User: One leucine on a helix of the Streptococcus protein YukD touches two loops of this nanobody. What makes a good binder for the surface around it?

Target: MEEEYLNATIRYKDKEIDIRFSKLLSLQKVKMLICLNNLDKALSIIPSNWHLEIQGKLLRIEQHRALKEYPLGDGDVLEVIINE

Starting nanobody: QVQLVESGGGLVQAGGSLRLSCAASGSVSSISVMGWYRQAPGKQRELVAVIIDPDNTRYADSVEGRSTISSDNAKNTVYLQLSSLKPEDTAVYYCNAETLQVRSSGNPFQYWGQGTQVTVSS

This is the structural model for those sequences.
Amino acid sequence: MEEEYLNATIRYKDKEIDIRFSKLLSLQKVKMLICLNNLDKALSIIPSNWHLEIQGKLLRIEQHRALKEYPLGDGDVLEVIINE
Amino acid sequence: QVQLVESGGGLVQAGGSLRLSCAASGSVSSISVMGWYRQAPGKQRELVAVIIDPDNTRYADSVEGRSTISSDNAKNTVYLQLSSLKPEDTAVYYCNAETLQVRSSGNPFQYWGQGTQVTVSS
């Protein structure tokens, strides 16, 4: 069984990391995995209440829906947006 | 660091049932793509089932209708219920977690348990 993966850039202010993960995940699960792997610290994200949004596209991604349902491709940028 | 420990394997008669458990470290089972794979002697490891959420599960054709993957987030545990077992289900069953990979690092994308043996006698 083949799985679809996304190679995306996570951006916060002037910092970026390039990550790979399954498109079966939602944005909310990607955030939780970022935190589990201490990548929030690597990106200097201090507030705990934040979410991810697609940058540069007129596309609204539901935080709890699988990313495979959206027209995302390798090299897409997900920006960290502070909710506070 | 992700740790996965399988249990519940053993010897079972054809037509029987068995429930495999995968205990995961921390909260990883609720946020990762969790899966069960199996490998029979002399064969390649093959997917059995995948769970993302309780409502989002997928099964290999060979076990569809005879298996159920589920999770208990309070226990950080994923289960594979096998029923109507056949001798061809004999294999080592492995738990798998797919997390994420930082592309500039050598960190694992997937984590595997040590496996649990299931033997189905005729």

Expert: Substitutions can probe that, each compared with the incumbent, the best design so far. All structures and binding outcomes here are computed, and none has been measured. Numbering runs sequentially along each chain, with no antibody scheme.

User: Is the R103N variant, in CDR3, predicted to bind more strongly?

Expert: No, far more weakly. Binder R103 lies against target N7, D18 and I19, with a backbone hydrogen bond to D18. Asparagine yields no reliable pose, perhaps because it is too short and polar to cover this strand surface.

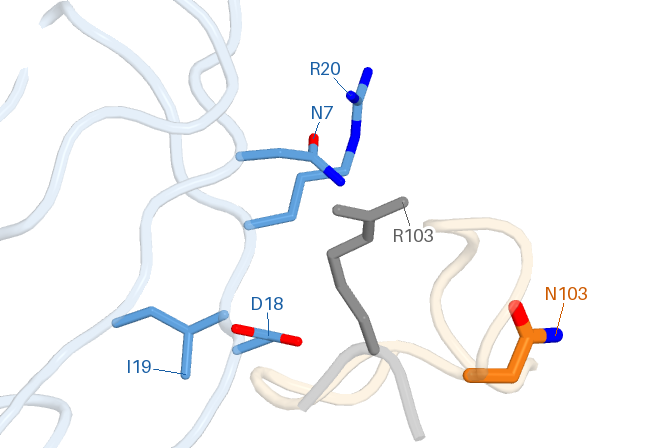
R103N beside target N7, D18, I19 and R20, with the old side chain gray, the new one orange and target residues blue. Dashes in these pictures mark polar contacts in a single prediction; the text counts only contacts that most of the models share.

User: What's the binding outcome of L100P, also in CDR3?

Expert: A large predicted reduction. Binder L100 nestles among target I19, L33 and I34, while the proline variant has no dependable placement. Proline probably sacrifices hydrophobic reach and constrains the loop.

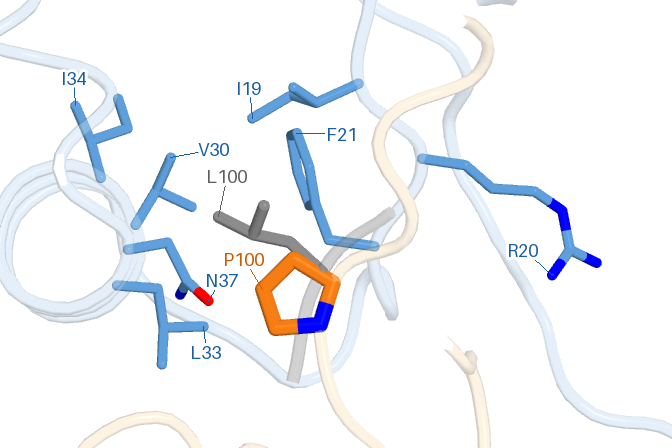
L100P with target I19, F21, L33 and I34.

User: In which direction does R103K push binding?

Expert: Nowhere much, in the predictions. Lysine loses target N7 but keeps the packing on D18 and I19 and the backbone bond. Its long carbon chain seems an adequate stand-in for arginine's.

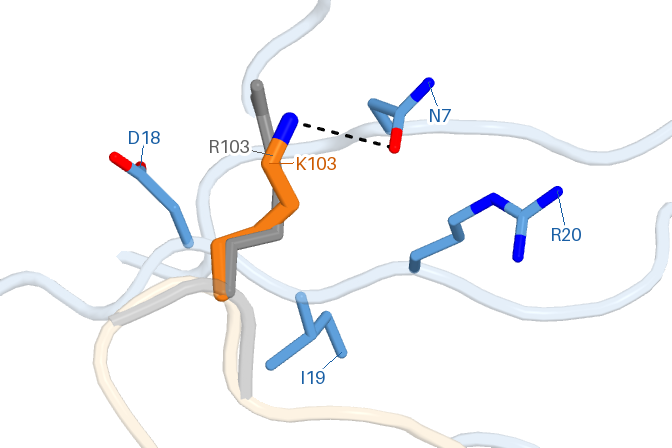
R103K with target N7, D18 and I19.

User: Does R58K, in CDR2, improve complementarity?

Expert: No, predicted binding worsens sharply, and the pose becomes uncertain. Binder R58 sits near the like charge of target K68, but lysine is positive too, so the contacts leave this unexplained.

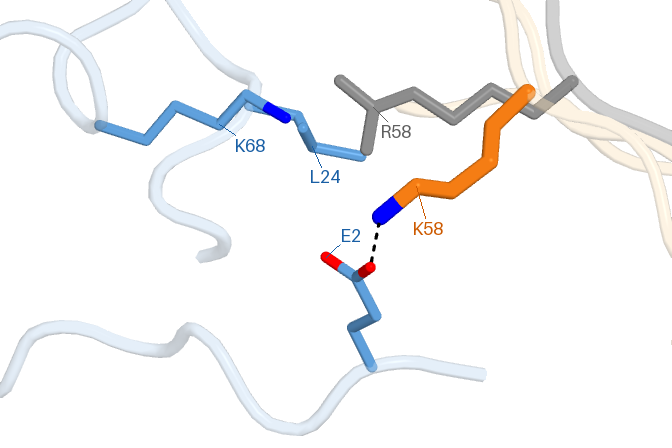
R58K with target E2, L24 and K68.

User: Does I52V, in CDR2, make the association less stable?

Expert: No, the modelled association becomes more stable. Isoleucine touches target L24 and makes a backbone hydrogen bond to K29; valine packs against both. Binder N56 gains a hydrogen bond to the target's L24 backbone, binder R58 forms a salt bridge with target E4, and binder E98 escapes the like charge of target E3. The smaller side chain may let the loop settle better. I52V joins the incumbent.

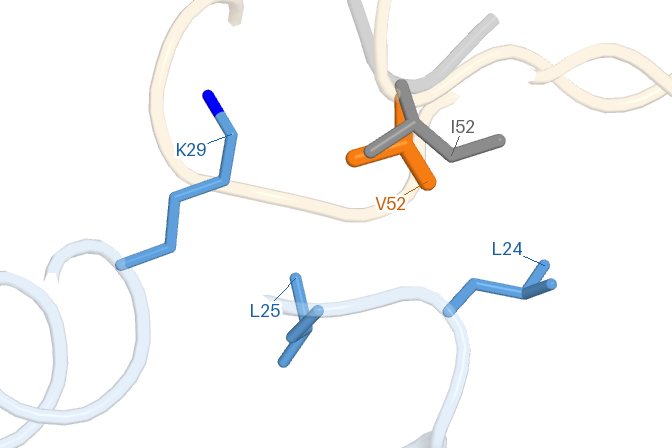
I52V with target L24, L25 and K29.

User: Is the F109D variant, in CDR3, predicted to bind more strongly?

Expert: No, much more weakly. Binder F109 rests on target Y5, whereas aspartate finds no lasting partner. The pose shifts, and binder I31 leaves target M32 and L33. A small charged group is probably a poor replacement for ring-to-ring packing.

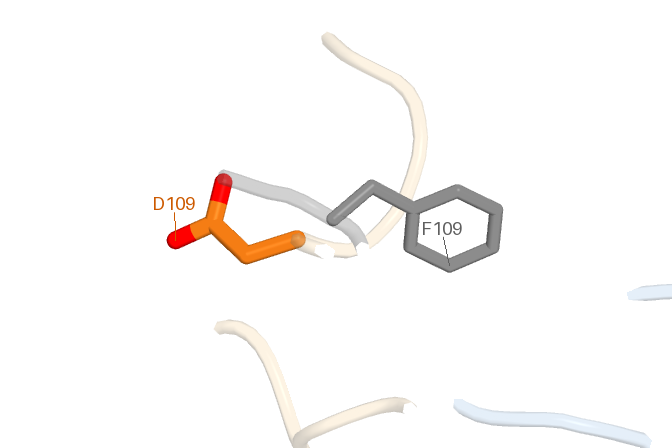
F109D, with the old binder laid onto the new pose and no target residue close enough to draw.

User: What's the binding outcome of R103L?

Expert: A predicted improvement. In the incumbent, arginine holds only its backbone bond to target D18. Leucine keeps that and packs against N7, D18, I19 and R20. Taken with asparagine and lysine, this suggests that nonpolar surface matters more here than charge. R103L is carried forward.

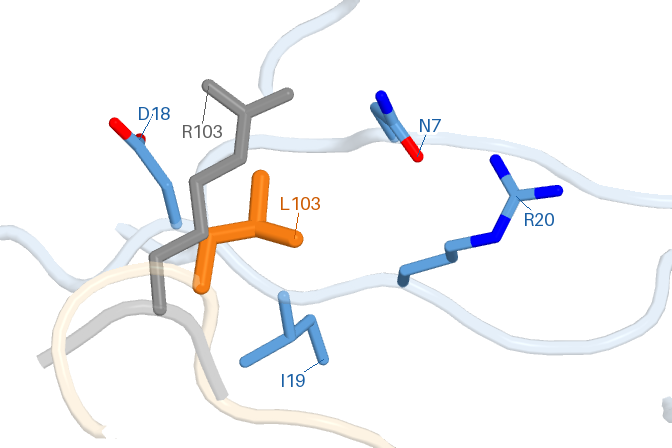
R103L with target N7, D18, I19 and R20.

User: In which direction does N107S, in CDR3, push binding?

Expert: Predicted binding stays put. Neither side chain makes steady contact with the target, so the incumbent keeps asparagine.

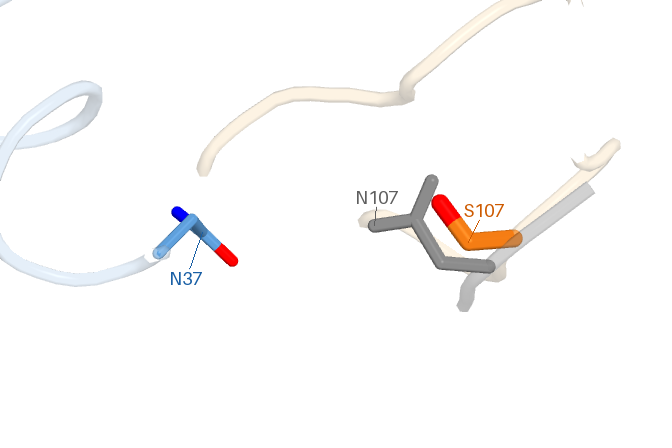
N107S with target N37.

User: Does V102K, in CDR3, improve complementarity?

Expert: No, computed binding worsens. Valine packs against target I17 and L39, while lysine only grazes those two, D18 and I19. This greasy patch seems to prefer a compact nonpolar group to a flexible, charged one.

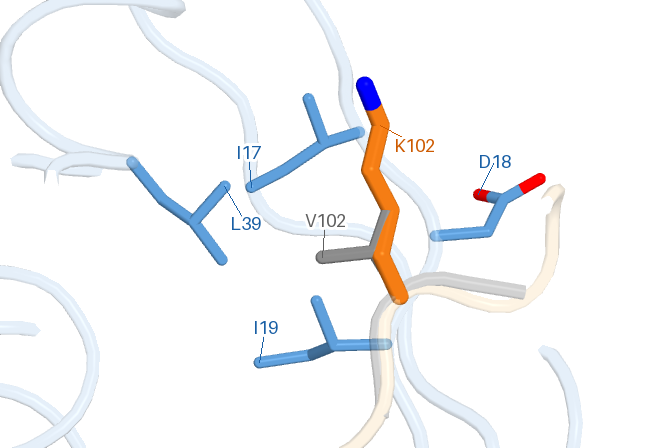
V102K with target I17, D18, I19 and L39.

User: Does Q101Y, in CDR3, make the association less stable?

Expert: Yes, it is predicted to be less stable. Both residues form a backbone hydrogen bond with target R20, and tyrosine adds packing against it. The contacts don't account for the decline.

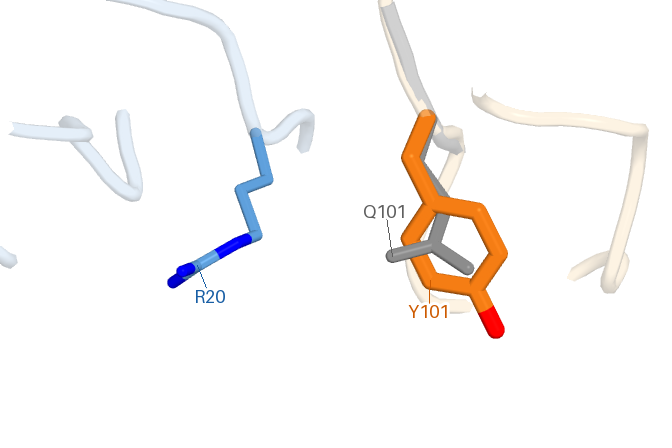
Q101Y with target R20.

User: Is the S32I variant, in CDR1, predicted to bind more strongly?

Expert: No, more weakly. Serine just brushes target L25 and L33; isoleucine presses on both and on F21. CDR1 rearranges: binder S29 gains hydrogen bonds to target N37, binder S30 loses its bond to target K29, and binder I31 leaves target M32 and L33. There may be little room for added bulk.

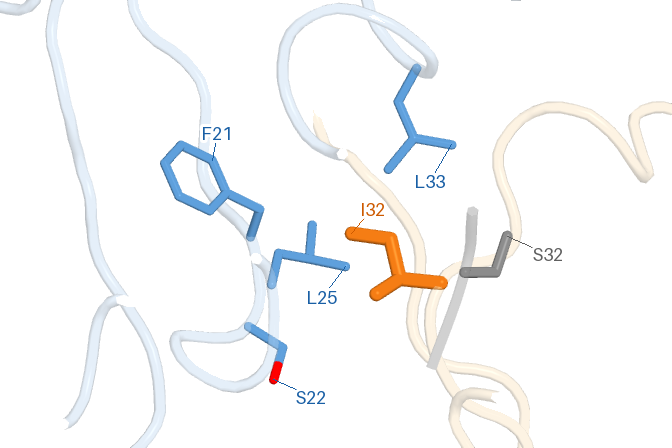
S32I with target F21, S22, L25 and L33.

User: What's the binding outcome of L100W?

Expert: A steep predicted reduction. Tryptophan keeps leucine's partners, target I19, L33 and I34, and adds F21, N37 and L39, while CDR1 rearranges as it does with S32I. The ring is probably too large to seat well. With proline also faring badly, this pocket appears to suit leucine's size and shape.

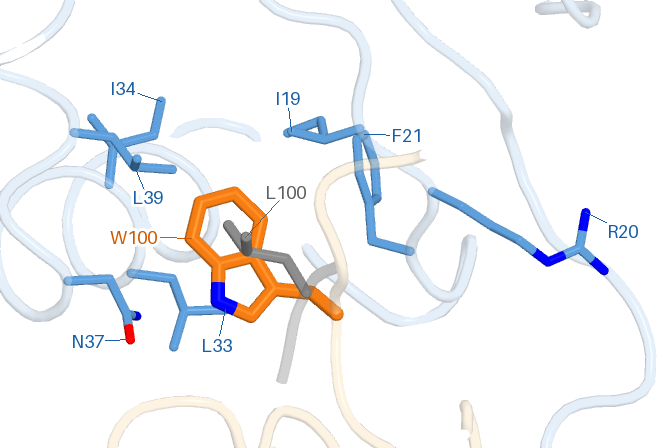
L100W with target I19, F21, L33, I34, N37 and L39.

User: In which direction does V33L, in CDR1, push binding?

Expert: Upward, in the predictions. Valine touches target L24 and L25, and leucine only L24. Binder S29 now packs on target L36 and hydrogen-bonds to N37, while binder S30 and I31 lose their holds on the helix. Similar shifts accompany S32I and L100W, so they alone cannot explain the gain; leucine may permit them without crowding. V33L enters the incumbent.

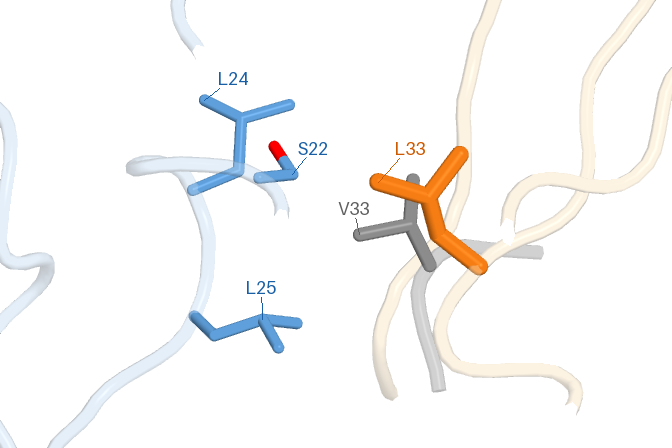
V33L with target S22, L24 and L25.

User: Does V52H improve complementarity?

Expert: No, predicted binding worsens greatly. Histidine touches target L25 and K29, as valine does in the incumbent, but binder L100 loses target V30. Since valine also outranks isoleucine, a small nonpolar side chain seems to fit best.

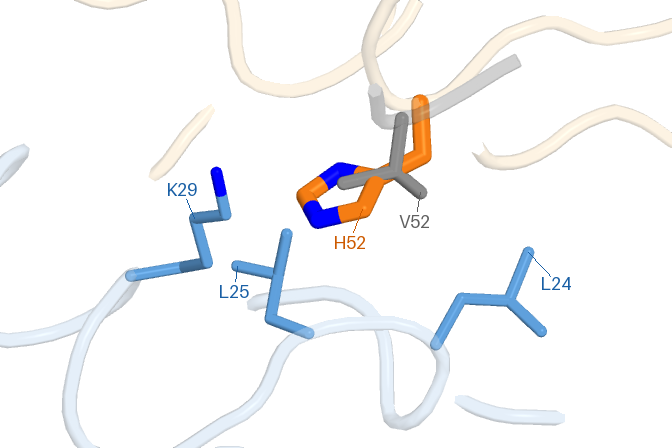
V52H with target L24, L25 and K29.

User: Does S29G, in CDR1, make the association less stable?

Expert: Yes, far less stable as modelled. Serine packs on target L36 and bonds to N37 through both backbone and side chain; glycine keeps none of this. The salt bridge from binder D53 to target K29 also disappears, though binder E98 gains contact with target Y5. Serine probably anchors a loop that glycine loosens.

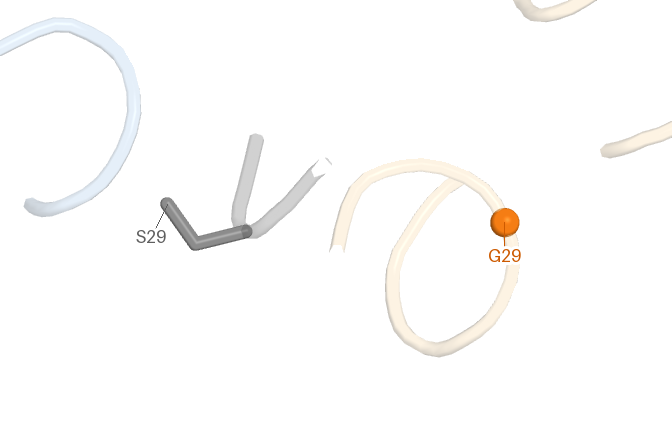
S29G, with the old binder laid onto the new pose and no target residue close enough to draw.

User: Is the S30T variant, in CDR1, predicted to bind more strongly?

Expert: No, it appears comparable. Serine makes a backbone hydrogen bond to target N37, which threonine only skims. That bond seems dispensable, though the incumbent retains serine.

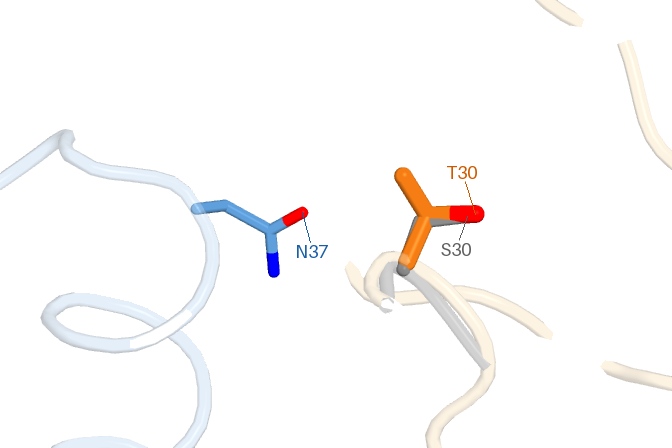
S30T with target N37.

User: What's the binding outcome of S32N?

Expert: A large predicted reduction. Asparagine adds target L33 to serine's contact with L25, but binder S29 loses its L36 packing and side-chain bond to N37, and binder L100 loses target V30. Polar and nonpolar replacements both fare worse, which points to size as the constraint.

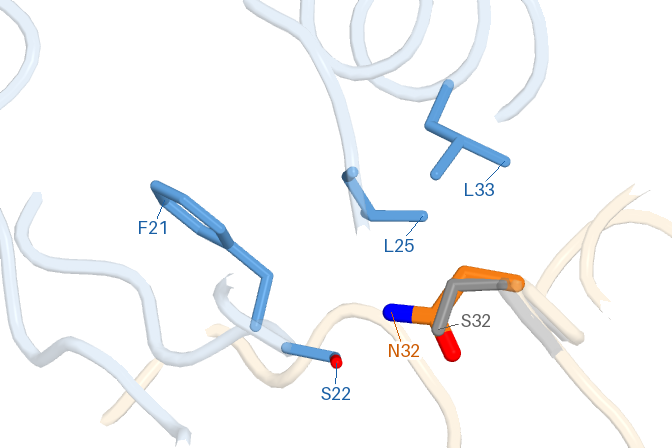
S32N with target F21, S22, L25 and L33.

User: Which design comes out best overall?

Expert: The one combining V33L, I52V and R103L. It has a confidently modelled interface and is predicted to bind far better than the starting nanobody.

Final nanobody: QVQLVESGGGLVQAGGSLRLSCAASGSVSSISLMGWYRQAPGKQRELVAVIVDPDNTRYADSVEGRSTISSDNAKNTVYLQLSSLKPEDTAVYYCNAETLQVLSSGNPFQYWGQGTQVTVSS

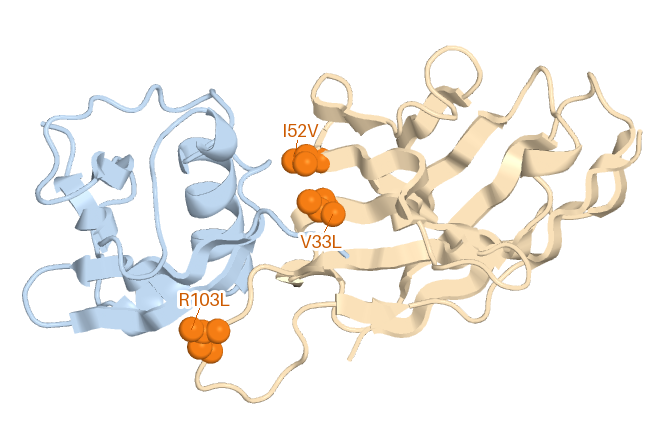
The final complex, with the target pale blue, the binder pale orange and the side chains that differ from the start as orange spheres.

User: So what does this target want from a binder?

Expert: The predictions favor well-sized nonpolar side chains, supported by a few polar anchors. In CDR3, backbone bonds from binder Q101 and L103 hold target R20 and D18. Binder L100 fits among target I19, V30 and L33, V102 covers target L39, and L103 lies across the strands. The aromatic ring of binder F109 rests on target Y5, R20 and F21.

In CDR1 and CDR2, they favor leucine at binder 33 against target L24, valine at 52 against target L25 and K29, and serine at 29 for bonding to target N37. Binder D53 pairs with target K29, and arginine is preferred to lysine at binder 58.

They disfavor extra bulk at binder 32, 52, 100 and 101, proline at 100, glycine at 29, asparagine at 103, and charge in place of the nonpolar groups at 102 and 109. Touching more of the target does not by itself improve predicted binding.